# Side-chain replacements in a nanobody designed against an archaeal MoaD family protein

The target was a MoaD family protein from Archaea, with the sequence: MGVHVMVKVKVKFFASLRDKYKVREVEVDCDGGLESLMHSLDSKVKGVRRDLFDDEKRTVKDNVLFLLNGVNVKTMKEPIRFKDGDIVSIFPPIAGG

The starting nanobody, numbered sequentially along its chain, was: QVQLQESGGGLVQAGGSLRLSCAASGRTASRLAYGWFRQAPGKEREFVTAISRDGGSTNYADSVKGRFTISRDNAKNTAYLQMNSLKPEDTAVYYCAGLEYRKGDGWKLTEYWGQGTQVTVSS

All structures and outcomes described here were predicted by computation, and none was measured in an experiment.

## CDR2 and the target's L65

The first variant carried the replacement N59->V in the binder's CDR2, where the asparagine had rested against the target's L65 and formed a hydrogen bond to the backbone of its P92. It ranked better than the starting design and became the reference, the best design so far, on which further replacements were made and judged. Valine kept the L65 contact without the hydrogen bond, and elsewhere the binder's E111 gained a salt bridge to the target's R24. A small nonpolar side chain may have suited the leucine, although the distant change could also have contributed.

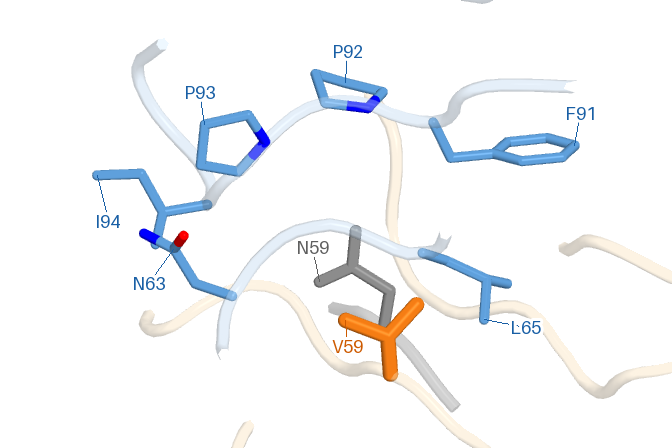
N59->V, with the old side chain in gray, the new one in orange, and target residues including L65, F91 and P92 in blue. Only one of the repeated predictions is pictured each time, with dashes for its possible hydrogen bonds; the text follows the consensus of the predictions, so the two can differ.

With V59 in place, A50->F was introduced at a CDR2 alanine that only grazed the target's L65. This variant ranked far better and became the new reference. The phenylalanine lay against the target's L65 and L67, and the binder's framework residue F47 also came to rest on L65. Meanwhile the binder's R53 lost its packing and backbone hydrogen bond with the target's G70, and S57 of the binder stopped packing against the target's N72. The ring probably covered a hydrophobic patch that alanine had left largely open, which appears to have outweighed those losses.

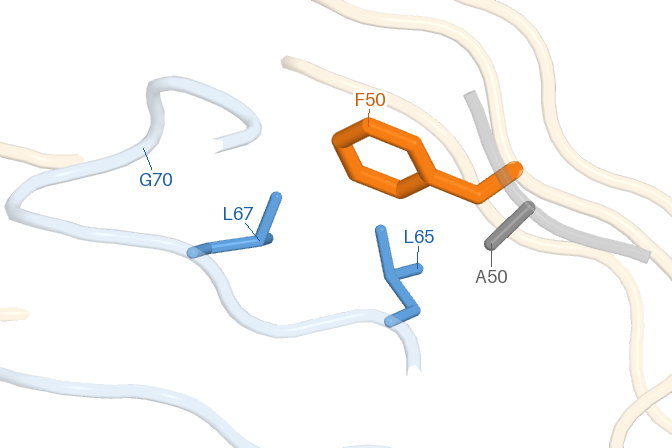
A50->F beside the target's L65, L67 and G70.

## The aromatic residues of CDR3

In the reference, now carrying F50 and V59, the binder's Y101 lay against the target's loop residues N69 and G70 and was hydrogen-bonded to its S89. The replacement Y101->H ranked far worse, and the nanobody could no longer be placed reliably on the target. Histidine is also aromatic and able to form hydrogen bonds, but it is shorter, and it may have been unable to span the distance from the loop to S89.

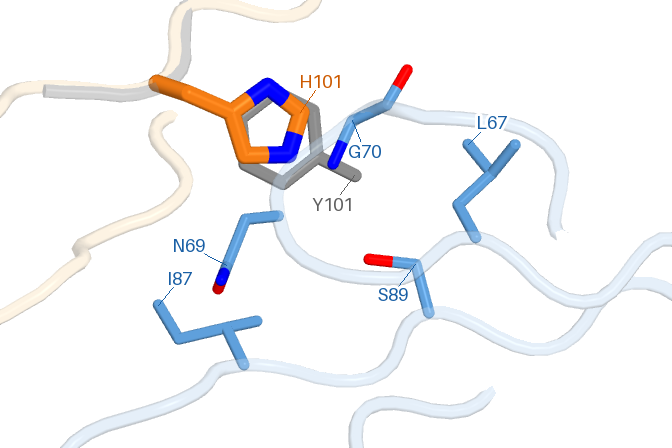
Y101->H laid onto the reference pose, near the target's N69, G70 and S89.

W107->L replaced a CDR3 tryptophan that touched the target's N69 and I87 and shared a backbone-to-backbone hydrogen bond with its G85. The variant ranked far worse than the reference and yielded no dependable model of the complex. Leucine offers the same backbone groups and is still hydrophobic, so the likely deficit was the broad indole ring, whose packing may have held this part of the loop in position.

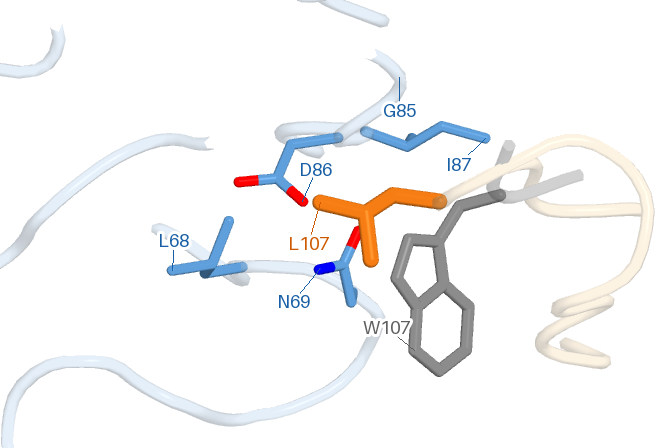
W107->L superimposed on the reference pose, with the target's N69, G85 and I87.

## CDR2 near the target's N72 and L65

The binder's S57 formed a hydrogen bond with the target's N72, and S57->A removed its hydroxyl group. The result ranked worse than the reference. Alanine made only glancing contact with the target's N72 and T75, while the binder's L99 gained packing against the target's F91. The hydrogen bond therefore seemed useful, as a methyl group has little to offer a polar asparagine.

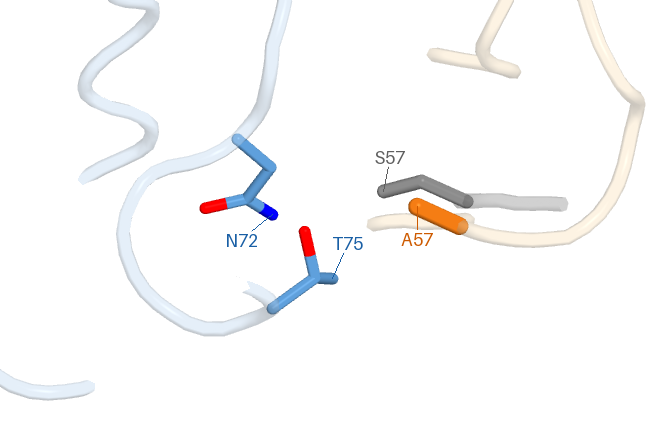
S57->A next to the target's N72 and T75.

V59->N restored the binder's original asparagine in place of the valine that sat against the target's L65. This variant ranked about level with the reference, so valine was retained. Asparagine still touched L65 but did not recover its hydrogen bond to the target's P92, and the salt bridge from the binder's E111 to the target's R24 disappeared. The earlier advantage of valine apparently depended on context: once F50 covered L65, the choice at position 59 may have mattered less.

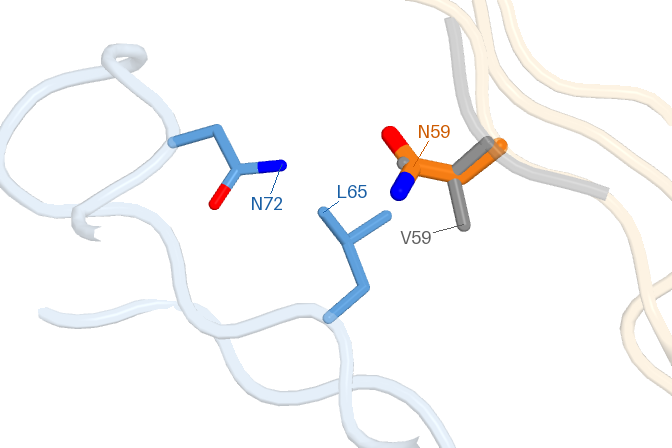
V59->N with the target's L65 and N72.

## CDR3 across the target's strands

L109->V shortened a CDR3 leucine that lay against the target's strand residues K12 and F14. It ranked worse than the reference. Valine kept K12 but exchanged F14 for the target's I87, and the binder's L99 and Y101 picked up contacts with the target's F91 and I87, respectively. Leucine's longer reach to the F14 ring was plausibly worth more than these additions.

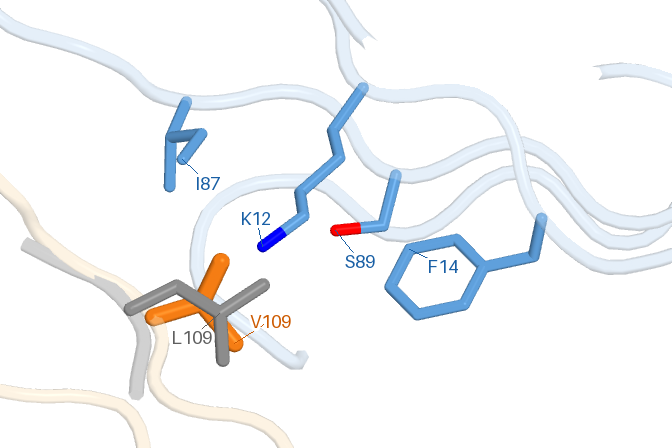
L109->V among the target's K12, F14, I87 and S89.

Y101->K put a flexible, positively charged side chain where the binder's tyrosine had met the target's N69, G70 and S89. The lysine variant ranked far worse, with no trustworthy arrangement of the two proteins. Although lysine is long and can donate hydrogen bonds, it lacks a flat face to lay against the loop, and partly burying its charge may have been costly.

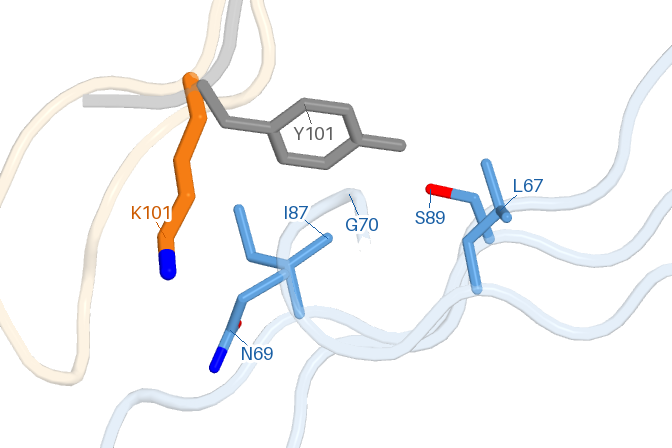
Y101->K overlaid on the reference pose, beside the target's N69, G70 and S89.

L109->F substituted an aromatic ring for the binder's leucine over the target's K12 and F14. Compared with the reference, it ranked far worse. Phenylalanine kept those partners and added the target's I87, and the binder's L99 gained contact with the target's F91, so the contacts alone did not explain the result. One possibility is that the larger, more rigid side chain fitted only with strain.

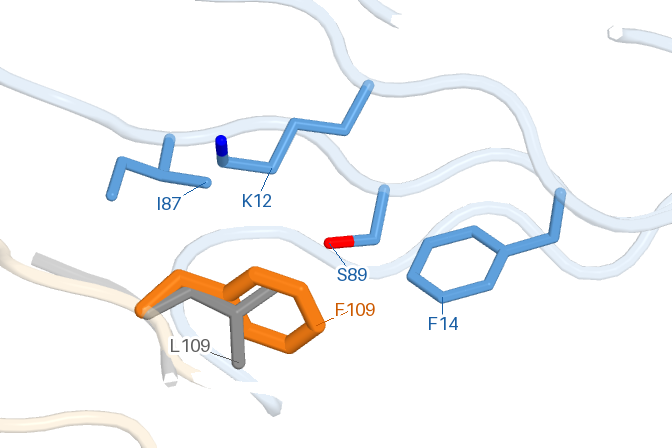
L109->F and the target's K12, F14, I87 and S89.

## CDR3 around the target's F14

The binder's E111 rested on the target's F14 and formed salt bridges with its R18 and R24. Replacing it with a neutral aromatic residue, E111->Y, gave a variant that ranked far worse. No reliable binding geometry emerged. The loss of negative charge beside the arginines was a likely cause, though this variant could not separate that effect from the added bulk.

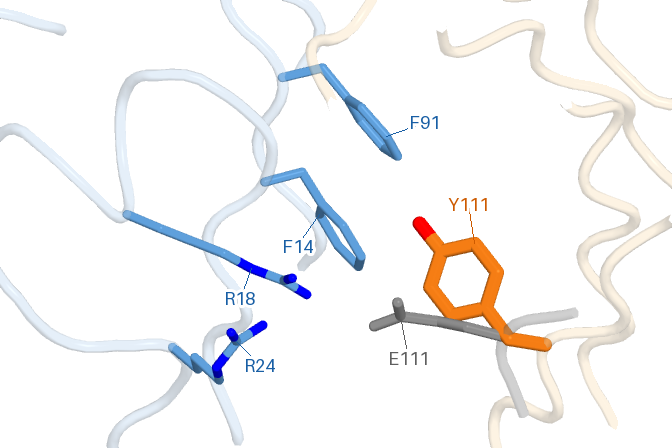
E111->Y near the target's F14, R18, R24 and F91.

E111->Q exchanged the same glutamate for an amide of nearly identical size, facing the target's F14, R18 and R24. This too ranked far worse than the reference. Glutamine stayed against F14 but could form no salt bridges. Because shape and packing were largely preserved, the comparison pointed to charge as the important property.

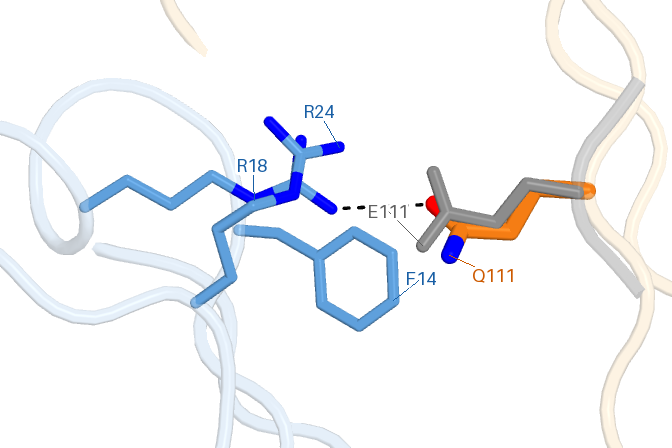
E111->Q facing the target's F14, R18 and R24.

In E111->S, a small hydroxyl-bearing residue took the place of the glutamate that engaged the target's F14 and nearby arginines. The variant ranked far worse. Serine formed no salt bridges and scarcely reached F14, suggesting that it lacked both the charge and the length this site favored.

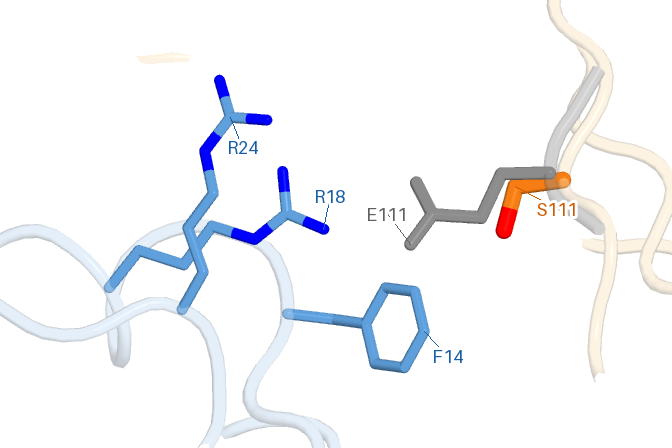
E111->S with the target's F14, R18 and R24.

L109->W introduced an indole ring at the binder's leucine contact with the target's K12 and F14. It ranked far worse than the reference, and the position of the nanobody became uncertain. Together with the valine and phenylalanine variants, this suggested a space of limited size, in which a large aromatic side chain cost more than a short aliphatic one.

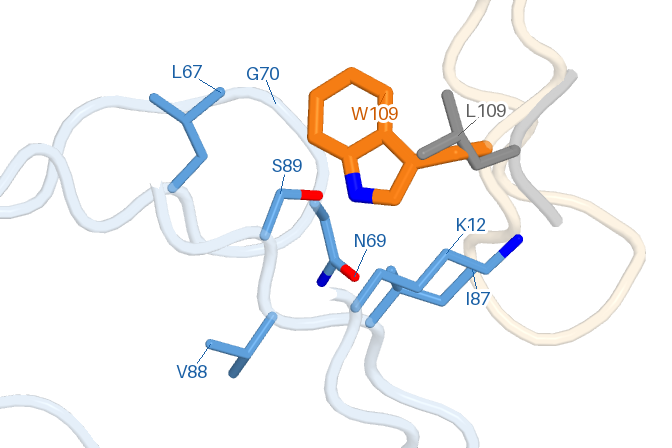
L109->W laid onto the reference pose, with target residues including K12, I87 and S89.

E111->D kept the negative charge but removed a methylene group from the binder side chain that met the target's F14, R18 and R24. The aspartate variant ranked far worse. It retained the F14 contact and the salt bridge to R24, but lost the bridge to R18 in the target's helix. Charge alone thus seemed insufficient. Since the R24 bridge had been lost in the V59->N variant at no evident cost, reaching R18 was probably glutamate's more important role.

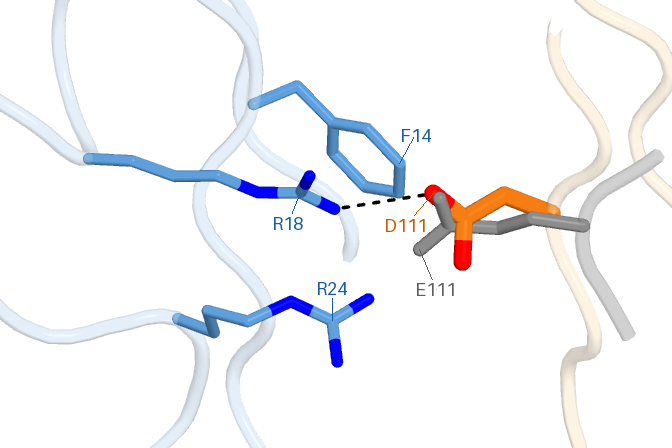
E111->D alongside the target's F14, R18 and R24.

## CDR3 beside the target's N69

Y101->V placed a short, branched, nonpolar residue where the binder's tyrosine had covered the target's N69 and G70 and bonded to its S89. Against the reference it ranked far worse, and no credible complex was predicted. Hydrophobic character alone apparently could not stand in for the ring and its hydroxyl group.

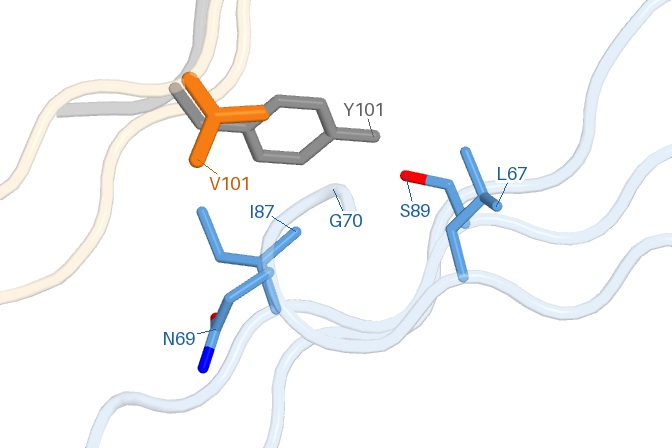
Y101->V near the target's L67, N69, G70, I87 and S89.

Y101->S retained a hydroxyl group but removed the ring from the same contact with the target's N69, G70 and S89. This variant also ranked far worse, leaving the binding mode unresolved. Serine holds its hydroxyl close to the backbone, probably too far from S89. The replacements at this position were all consistent with a need for tyrosine's combination of flat surface and distant hydroxyl, although none removed the hydroxyl alone.

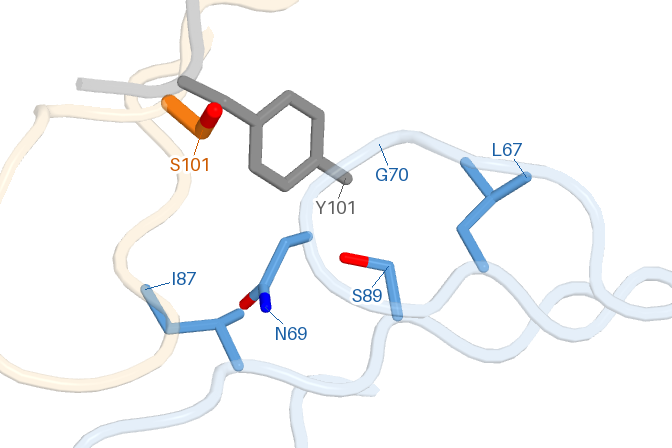
Y101->S superimposed on the reference pose, by the target's N69, G70 and S89.

W107->F set a smaller aromatic ring where the binder's tryptophan touched the target's N69 and I87 and bonded through its backbone to the target's G85. The variant ranked far worse and could not be positioned with confidence. As neither leucine nor phenylalanine served here, the size and shape of the indole probably mattered beyond simple hydrophobicity or aromaticity.

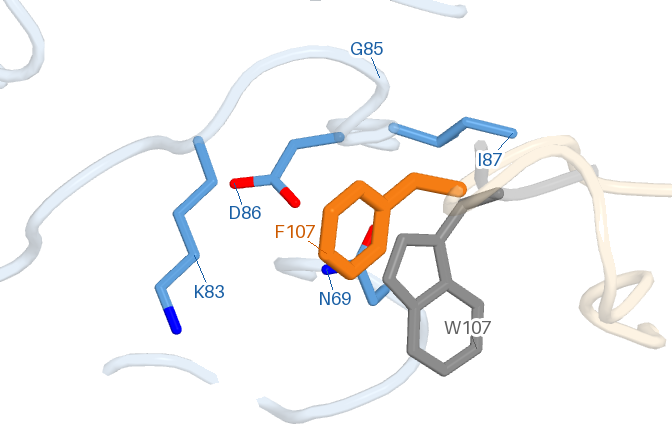
W107->F overlaid on the reference pose, with target residues including N69, G85 and I87.

## The interface as a whole

The best design overall carried N59->V and A50->F. It ranked far better than the starting nanobody, and its interface was predicted with moderate confidence.

Its sequence was: QVQLQESGGGLVQAGGSLRLSCAASGRTASRLAYGWFRQAPGKEREFVTFISRDGGSTVYADSVKGRFTISRDNAKNTAYLQMNSLKPEDTAVYYCAGLEYRKGDGWKLTEYWGQGTQVTVSS

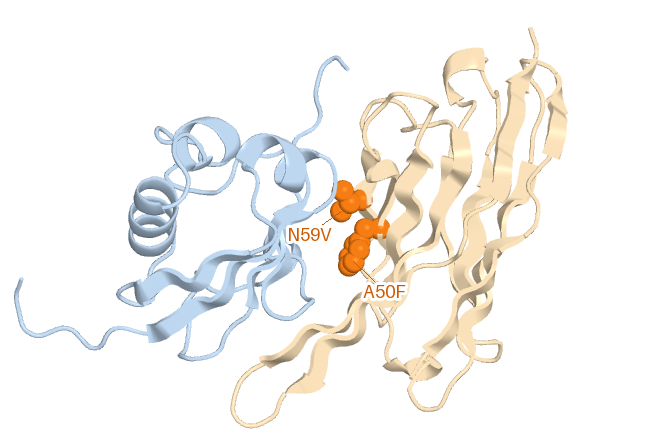
The whole final complex, with the target in pale blue, the binder in pale orange, and the side chains from A50->F and N59->V as orange spheres.

The predictions favored a binder that covered the hydrophobic face of the target's strands. The largest gain came from phenylalanine at binder position 50, over the target's L65 and L67. With that ring present, position 59 accepted valine or asparagine, while position 57 did better with serine, hydrogen-bonded to the target's N72, than with alanine. The binder's F37 and F47 also lay against the target's F91, and the binder's L99 against the target's F14, but these positions were not varied.

In CDR3, the predictions favored tyrosine at 101 for the target's N69, G70 and S89, tryptophan at 107 for its N69 and I87, leucine at 109 for its K12 and F14, and glutamate at 111 for its R18 and R24. The changes they disfavored were smaller side chains at 101 or 107, a shorter or an aromatic residue at 109, and any loss of charge or reach at 111, even when the replacement looked chemically conservative.